# Fitting a minibinder around a tyrosine on a DUF1845 protein

A tyrosine projects from one helix of the target, a DUF1845 domain-containing protein from Enterobacterales. Beside it lie leucines, a valine and a lysine, contributed by that helix and the end of the chain.

Target sequence: MERTTINFRINDDALLAQFNHAMAKEQKKYKFATDGIRTIKDLEIIFTASKIKNFRDNEHYLIASLAQKQSPLILNALNELKDKFEKIYQEERNITGQIIFFKKILEQVEYHDKTQDIDVLISPHVMLFINITALADNIIKQLRVQYLNGSIDETTLLIKRNKILKQYAALREKLHEMKQERKKLFKKVKDNL

The starting minibinder, 63 residues long: NKRKRFIKAVVSLLSAEAGYSSGKKKKKKKKAISRFKKILENGNFSQKTLYKLIDRLFKVVSS

Predicted complex (target, then binder):
Amino acid sequence: MERTTINFRINDDALLAQFNHAMAKEQKKYKFATDGIRTIKDLEIIFTASKIKNFRDNEHYLIASLAQKQSPLILNALNELKDKFEKIYQEERNITGQIIFFKKILEQVEYHDKTQDIDVLISPHVMLFINITALADNIIKQLRVQYLNGSIDETTLLIKRNKILKQYAALREKLHEMKQERKKLFKKVKDNL
Amino acid sequence: NKRKRFIKAVVSLLSAEAGYSSGKKKKKKKKAISRFKKILENGNFSQKTLYKLIDRLFKVVSS
């Protein structure tokens, strides 16, 4: 299993705060229990544990078994949002593509991109989540170009942006709830091991 | 007796999972769990075989 360092760019400050608390502007503590970095680590654990074929003991077996159960459910949730964001991105990109000065406006928007290096295990779960994060940011970039071009007003930008941010947060919360479910199940049975 | 406690723990998890189904599906899943519990408790097989049998039961209950 291979690890790599990804140079990852995020433009939107609210999305950045959801993805990496350490890069959140100011001490505005995010209202969520976890961030995207922790989500990636949890997804790495699920992928790795789901591939275990030789078990040291009953506890090791249960960890692997619960990961195998959750892995396809997690992939389904990830693919569902990825497909939804891909559709939204194409719709917004088609609108942006009609803007005569879109390239110049996009350059101004992208000047404020924030970059970070993240160390990840290359796996379907992690790469899908990273792609979803990138899609969310790219959709919001299209909306910012449209706003700066005068194609939409600020209220429309904020409503559409918040809808994207809300769906991204809902995915992270669902993945967190699935982790908590594994922990609760483990606690219930650990007394009987 | 670690094996018996482990089998009880696994049956408990699978019974909870079966409870998310309804109707005929739920009944089939609970029957499968009951049969496998008997096999697992009364069988004389390796730990590796025990895990394989439990994997089969997980597949039945999750389908």
């Amino acid at each position: 299993m291979e690890r790599t360092t990804i140079n990852f760019r995020i433009n939107d400050d609210a999305l950045l705060a959801q993805f990496n608390h350490a890069m959140a502007k100011e001490q505005k503590k995010y209202k969520f229990a976890t961030d995207g970095i922790r989500t990636i680590k949890d997804l790495e654990i699920i992928f790795t544990a789901s591939k275990i074929k030789n078990f040291r003991d009953n506890e090791h077996y249960l960890i692997a078994s619960l990961a195998q159960k959750q892995s396809p459910l997690i992939l389904n949730a990830l693919n569902e949002l990825k497909d939804k964001f891909e559709k939204i991105y194409q719709e917004e990109r088609n609108i942006t593509g009609q803007i005569i000065f879109f390239k110049k406006i996009l350059e101004q928007v992208e000047y404020h991109d924030k970059t970070q290096d993240i160390d990840v295990l290359i796996s379907p779960h992690v790469m899908l989540f990273i792609n979803i994060t990138a899609l969310a940011d790219n959709i919001i970039k299209q909306l910012r170009v449209q706003y700066l071009n005068g194609s939409i007003d600020e209220t429309t930008l904020l409503i559409k942006r918040n809808k994207i941010l809300k769906q991204y947060a809902a995915l992270r919360e669902k993945l967190h709830e699935m982790k908590q479910e594994r922990k609760k199940l483990f606690k219930k049975v650990k007394d009987n091991l | 007796n670690k094996r018996k406690r482990f089998i009880k723990a696994v049956v408990s998890l699978l019974s909870a999972e079966a409870g998310y189904s309804s109707g005929k599906k739920k009944k089939k899943k609970k029957k499968a769990i009951s049969r496998f519990k008997k096999i697992l408790e009364n069988g004389n097989f390796s730990q590796k075989t025990l895990y394989k049998l439990i994997d089969r039961l997980f597949k039945v209950v999750s389908s």

The binder's helix 3 meets that tyrosine, Tyr61, while its helix 1 reaches from the target's Lys69 to Leu193. However plausible they look, all structures and binding effects here are computed, not measured.

## 1. F6Y/A9S/L13M

All three swaps are in helix 1. The binder's Phe6 nestles among the target's Asn58, Tyr61, Leu62 and Leu193, Ala9 touches target Val189, and Leu13 meets target Leu185 and Val189. With F6Y/A9S/L13M, the binder is predicted to bind far less readily. No reliable pose emerges. Putting hydroxyls into a greasy interface may be costly, but the swaps cannot be separated.

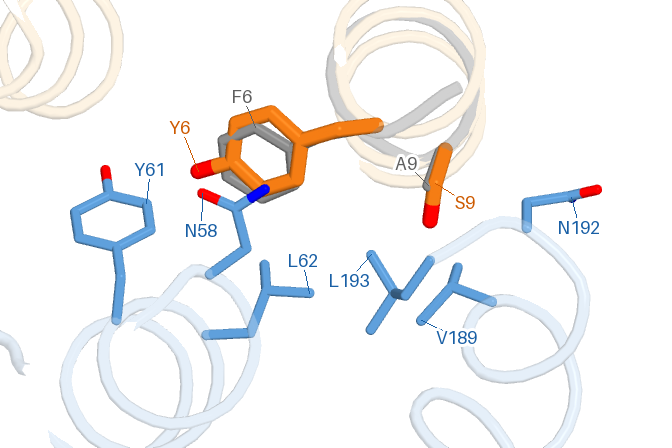
F6Y and A9S overlaid on the earlier pose near target Tyr61, Leu62, Val189 and Leu193, with old side chains gray, new ones orange and target residues blue. In every panel, a dashed line is a polar contact in that particular model; the text counts only contacts that most of the models share.

## 2. D55V

The binder's Asp55, in helix 3, lies against target Tyr61 and hydrogen-bonds to it. D55V yields a binder expected to grip far less firmly than the starting design. The model cannot place it convincingly. Valine cannot form that hydrogen bond and is a poorer helix former, and either could matter.

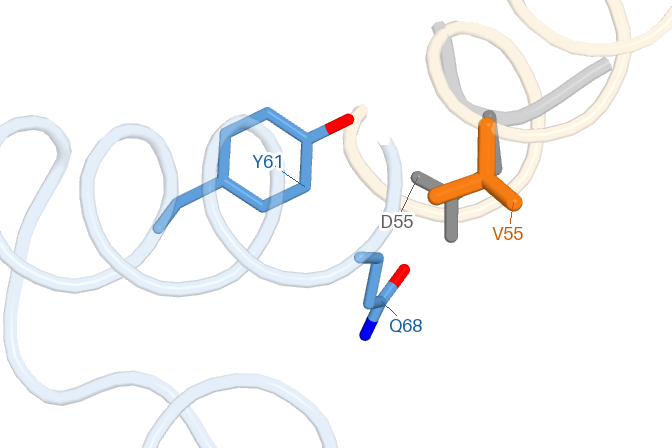
D55V overlaid on the earlier pose, with target Tyr61 and Gln68.

## 3. E17F/K30F/F58L

The binder's Glu17 forms a salt bridge with target Lys69, Lys30 in helix 2 makes no lasting contact, and Phe58 grazes target Tyr61 and Ser65. The computed outcome is a large improvement, and all three swaps carry forward.

Phe17 rests on target Leu66 and Lys69, while Phe30 stays clear and Leu58 still only grazes. Elsewhere, binder Ala9, Ala16 and Ser62 pick up target Leu193, Leu185 and Lys69, respectively, and binder Tyr51 loses its hydrogen bond to the backbone of target Asn58. A ring covering leucine and the lysine's hydrocarbon stem could outweigh a salt bridge, though no swap is isolated here.

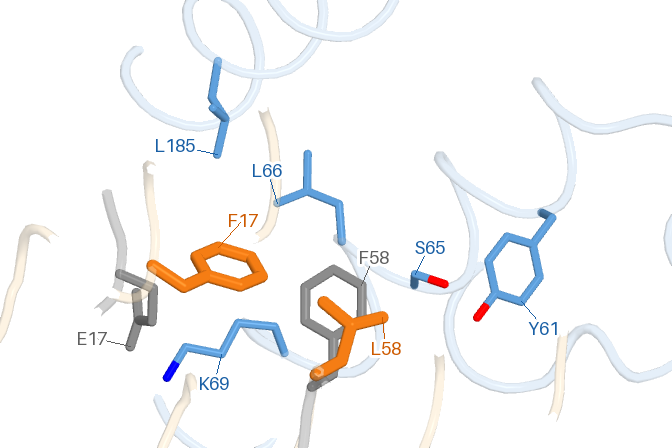
E17F and F58L with target Tyr61, Ser65, Leu66 and Lys69.

## 4. F6Y/A9V/Q47N

Consider F6Y/A9V/Q47N. The binder's Phe6 sits between target Tyr61 and Leu193, Ala9 contacts target Val189 and Leu193, and Gln47 hydrogen-bonds to target Asn58. Relative to the best design so far, predicted affinity falls sharply, and no credible complex forms. Tyr6 has now appeared in two losses, never alone. Valine might also crowd position 9, or asparagine fall short of its partner.

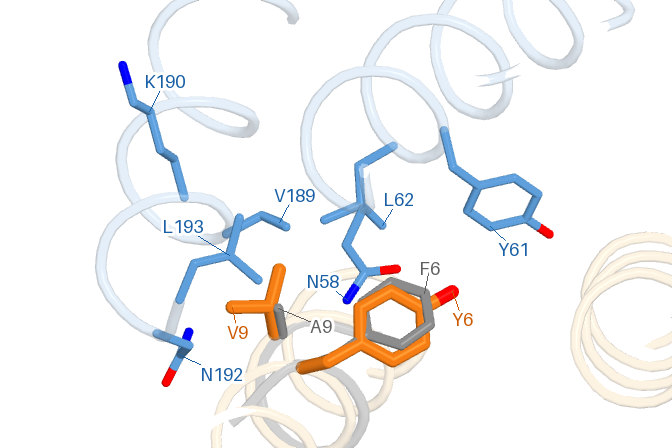
F6Y and A9V overlaid on the earlier pose near target Tyr61, Leu62, Val189 and Leu193.

## 5. F17Y

The binder's Phe17 lies across target Leu66 and Lys69. The F17Y variant is predicted to bind much worse, and its placement is uncertain. The only addition is a hydroxyl, so the ring's tip may lack the room or the hydrogen-bond partner that tyrosine needs.

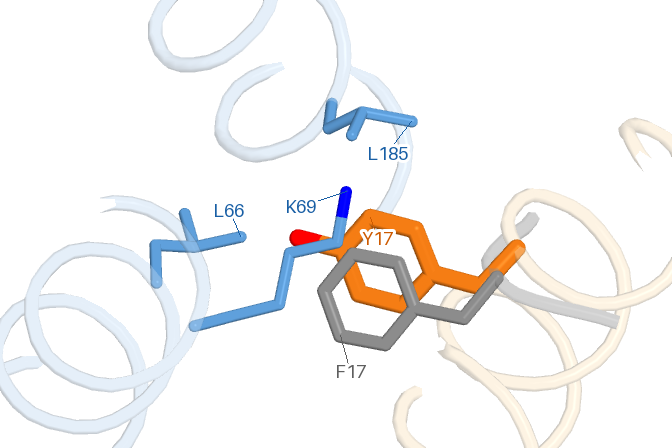
F17Y with target Leu66, Lys69 and Leu185.

## 6. K8T/L13I

The binder's Lys8 leans on target Asn192, and Leu13 on target Leu185 and Val189. Given K8T/L13I, the binder engages much less readily in the model. Thr8 still meets Asn192, while Ile13 keeps Val189 but trades Leu185 for target Leu62 and Leu66. Binder Ser62 gains a hydrogen bond to target Lys69. These contacts hardly explain the loss, though both new side chains branch at the beta carbon, which could strain helix 1.

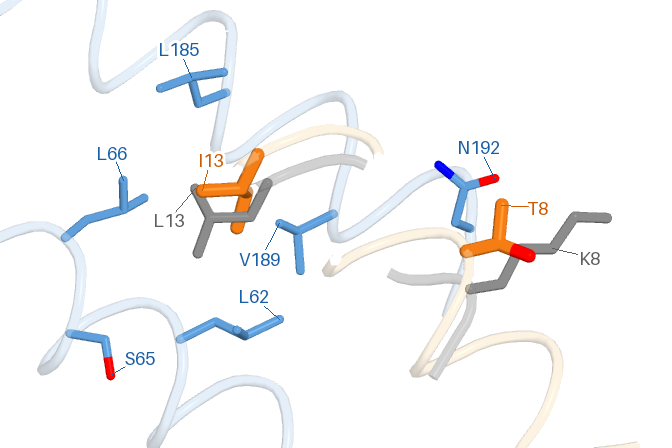
L13I and K8T with target Leu62, Leu66, Leu185, Val189 and Asn192.

## 7. K8Q/A9G/I54V

The binder's Lys8 touches target Asn192, Ala9 touches target Val189 and Leu193, and Ile54 supports target Tyr61. K8Q/A9G/I54V yields a far looser predicted grip, without a dependable pose. Glycine and valine each remove a carbon from the interface, and glycine also loosens helices, but the cause could lie with any of the three.

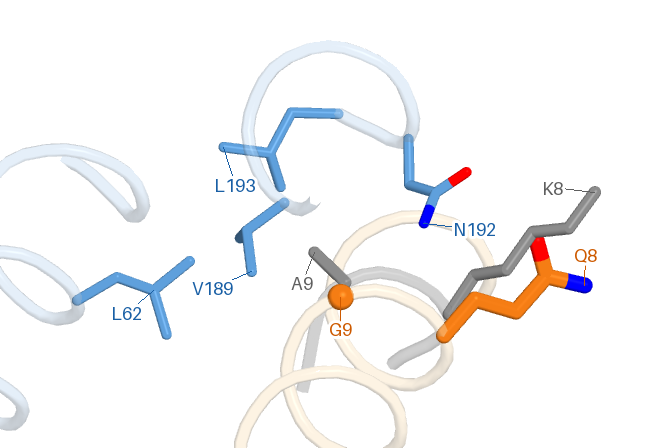
A9G and K8Q with target Leu62, Val189, Asn192 and Leu193.

## 8. S12I

The binder's Ser12, in helix 1, only brushes target Lys188, Val189 and Asn192. For predicted engagement, S12I is a clear improvement and joins the best design so far. Ile12 settles against Val189 and Asn192, and binder Ala9 now reaches Asn192 too. The larger, nonpolar side chain probably fills space that serine left open. Beta branching is evidently acceptable at this spot.

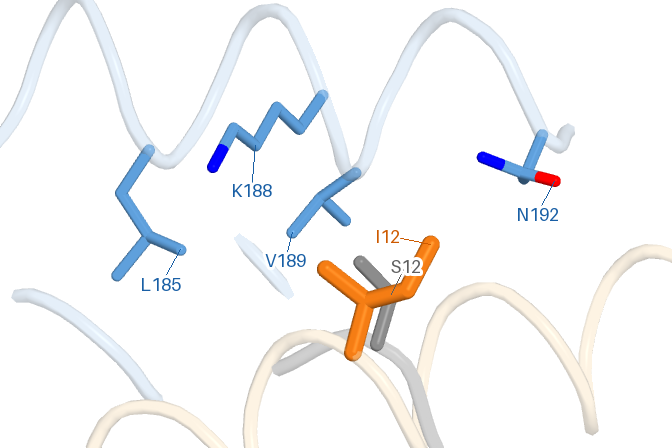
S12I with target Leu185, Lys188, Val189 and Asn192.

## 9. R5K/S62Q

Consider R5K/S62Q. The binder's Arg5 rests on target Leu193 and hydrogen-bonds to its backbone, while Ser62 touches target Lys69, with a backbone hydrogen bond as well. Modelled affinity is greatly lowered. Lys5 and Gln62 keep their packing partners, but both hydrogen bonds disappear. That may contribute, although neither bond is tested alone.

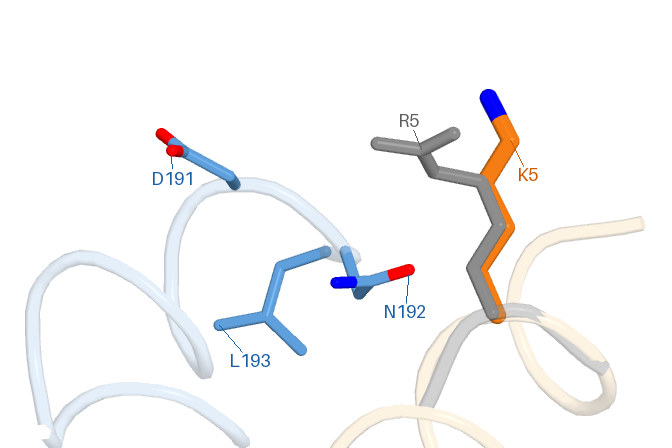
R5K with target Asp191, Asn192 and Leu193.

## 10. I12E/L13V/L58F

The binder's Ile12 contacts target Val189 and Asn192, Leu13 contacts target Leu185 and Val189, and Leu58 skims target Tyr61 and Ser65. This variant is predicted to bind far worse, with no settled pose. A charge beside Val189 and a shorter side chain at 13 could both erode the nonpolar contact, and the effect of restoring Phe58 cannot be read separately.

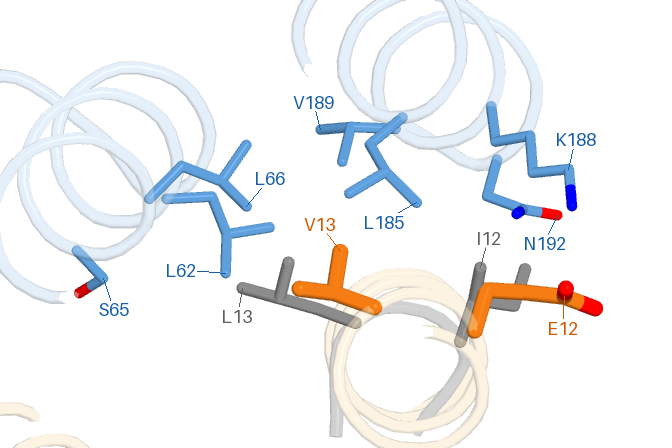
L13V and I12E with target Leu62, Leu185, Lys188 and Val189.

## 11. F6L/Y51K/D55S

The binder's Phe6, Tyr51 and Asp55 all touch target Tyr61, the latter two with hydrogen bonds. Tyr51 also lies on target Phe55 and hydrogen-bonds to target Asn58. With F6L/Y51K/D55S, the binder is expected to bind much less readily. It finds no trustworthy position, plausibly because two rings and a carboxylate leave the neighborhood of Tyr61 at once.

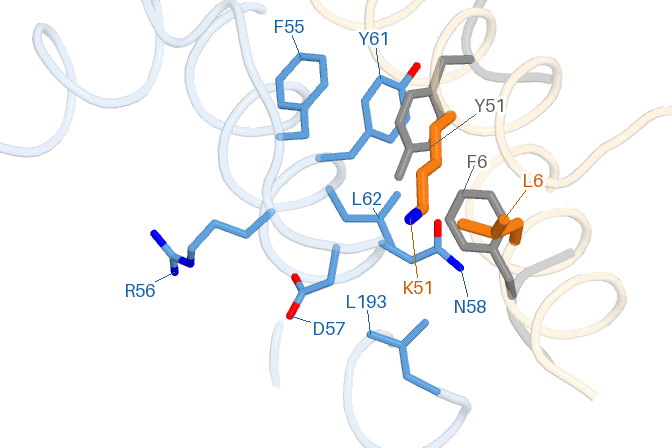
F6L and Y51K overlaid on the earlier pose near target Phe55, Asn58, Tyr61 and Leu62.

## 12. V10A/Y51K

The binder's Val10 is at the fringe of target Leu62, while Tyr51 spans target Phe55, Asn58 and Tyr61. V10A/Y51K yields a binder computed to hold far less firmly, and the pose is unresolved. I suspect Y51K, since a flexible, charged lysine poorly replaces a ring among aromatic neighbors, but this pair alone cannot establish that.

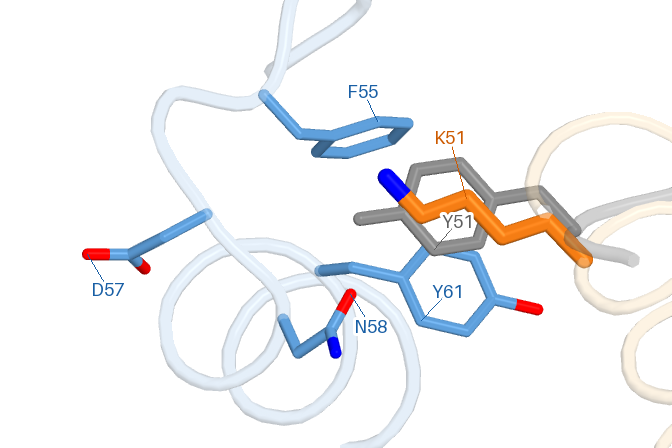
Y51K with target Phe55, Asp57, Asn58 and Tyr61.

## 13. K8L

The binder's Lys8 lies alongside target Asn192. The predicted outcome of K8L is a loss, clear but not drastic. Leu8 keeps that contact, while binder Ser62, far away, loses its backbone hydrogen bond to target Lys69. The local contacts offer no explanation, though a position beside asparagine may simply suit lysine better than a greasy side chain.

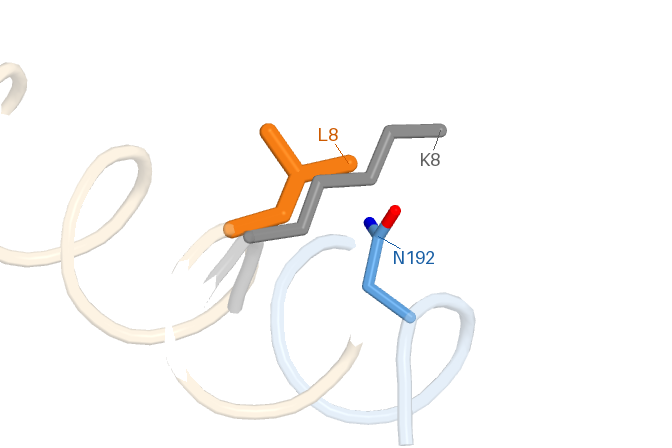
K8L with target Asn192.

## 14. A16H/Q47L/D55I

Consider A16H/Q47L/D55I. The binder's Ala16 touches target Leu185, while Gln47 and Asp55 hydrogen-bond to target Asn58 and Tyr61, respectively. Expected affinity drops steeply, and no convincing arrangement appears. Leucine and isoleucine cannot make those bonds, and histidine may crowd Leu185. The result echoes D55V without isolating position 55.

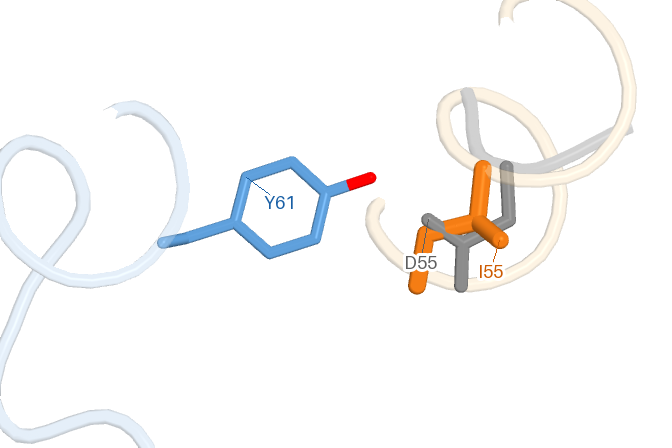
D55I overlaid on the earlier pose beside target Tyr61.

## 15. Y20K/K59D

Neither the binder's Tyr20, in helix 1, nor its Lys59, in helix 3, makes lasting contact with the target. The Y20K/K59D variant is predicted to bind better, and both swaps are kept. Asp59 forms a salt bridge with target Lys69, Lys20 just brushes target Gln70, and binder Ser62 lets go of Lys69. The charge reversal is an appealing explanation, since Lys69 regains an acidic partner while Phe17 stays in place, but Y20K may share the credit.

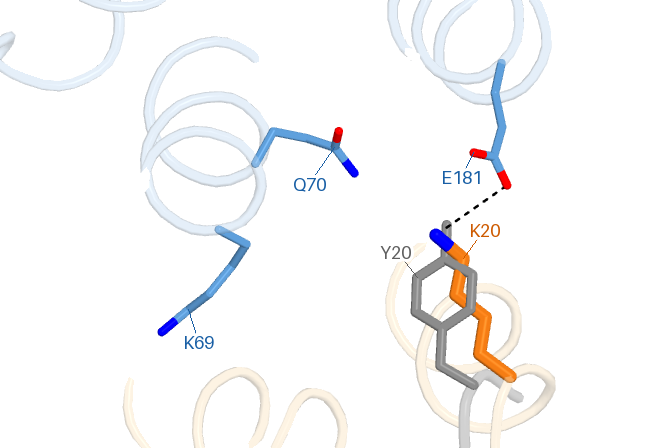
Y20K with target Lys69, Gln70 and Glu181.

## 16. V10A

The binder's Val10 makes only glancing contact with target Leu62. With V10A, the binder is predicted to bind about as before, so valine stays. Ala10 likewise skims Leu62, and binder Leu13 picks up target Leu66. This tolerance points to Y51K as the trouble in design 12, although the background differs slightly.

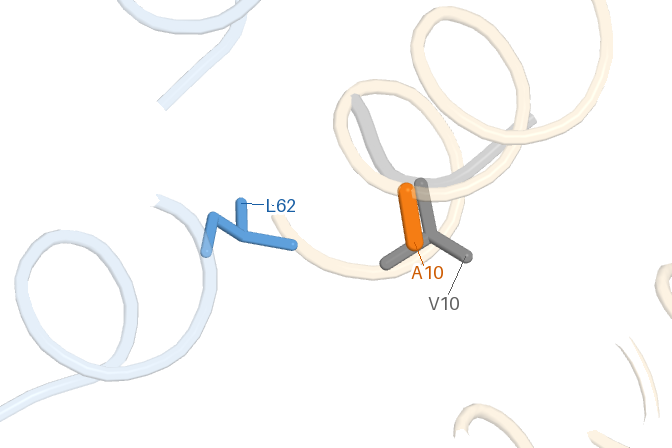
V10A with target Leu62.

## 17. F17Q

The binder's Phe17 covers target Leu66 and Lys69. F17Q yields a much weaker predicted grip than the best design so far. Gln17 merely grazes target Leu66 and Leu185, and binder Arg5 no longer rests against target Leu193. Together with F17Y, this suggests the spot prefers a wholly nonpolar ring, and supports a role for Phe17 in design 3.

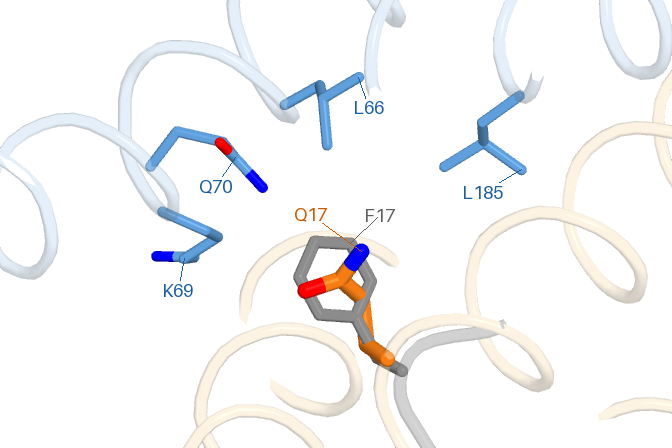
F17Q with target Leu66, Lys69, Gln70 and Leu185.

## What the target wants

The best design overall is design 15, carrying S12I/E17F/Y20K/K30F/F58L/K59D. It has a confidently modelled interface and is predicted to bind far better than the start.

Final sequence: NKRKRFIKAVVILLSAFAGKSSGKKKKKKFKAISRFKKILENGNFSQKTLYKLIDRLLDVVSS

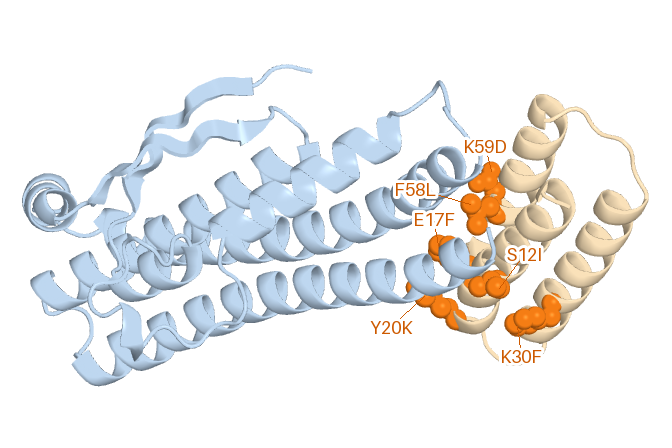
The final complex, with the target pale blue, the binder pale orange and side chains that differ from the start as orange spheres.

The predictions favor a nonpolar face on the binder's helix 1. Phe17 against target Leu66 and Lys69, and Ile12 against target Val189, have the most direct support. Binder Phe6, Ala9, Leu13 and Ala16 complete that face toward target Leu62, Leu185, Val189 and Leu193. They look worth retaining, though they were only changed in combinations.

Around target Tyr61, the predictions favor rings and hydrogen bonds: binder Phe6, Tyr51 and Asp55, with Ile54 alongside. An acid at binder position 59 appears to suit target Lys69, which Leu58 also touches in the final model. At the edge, they favor keeping binder Lys8 and, less certainly, Arg5, while position 10 accepts valine or alanine.

The swaps they disfavor are tyrosine or glutamine at binder position 17, valine at 55, leucine at 8 and probably lysine at 51. Added hydrophobicity seems to pay where it meets nonpolar target surface, and to cost where it displaces a polar contact.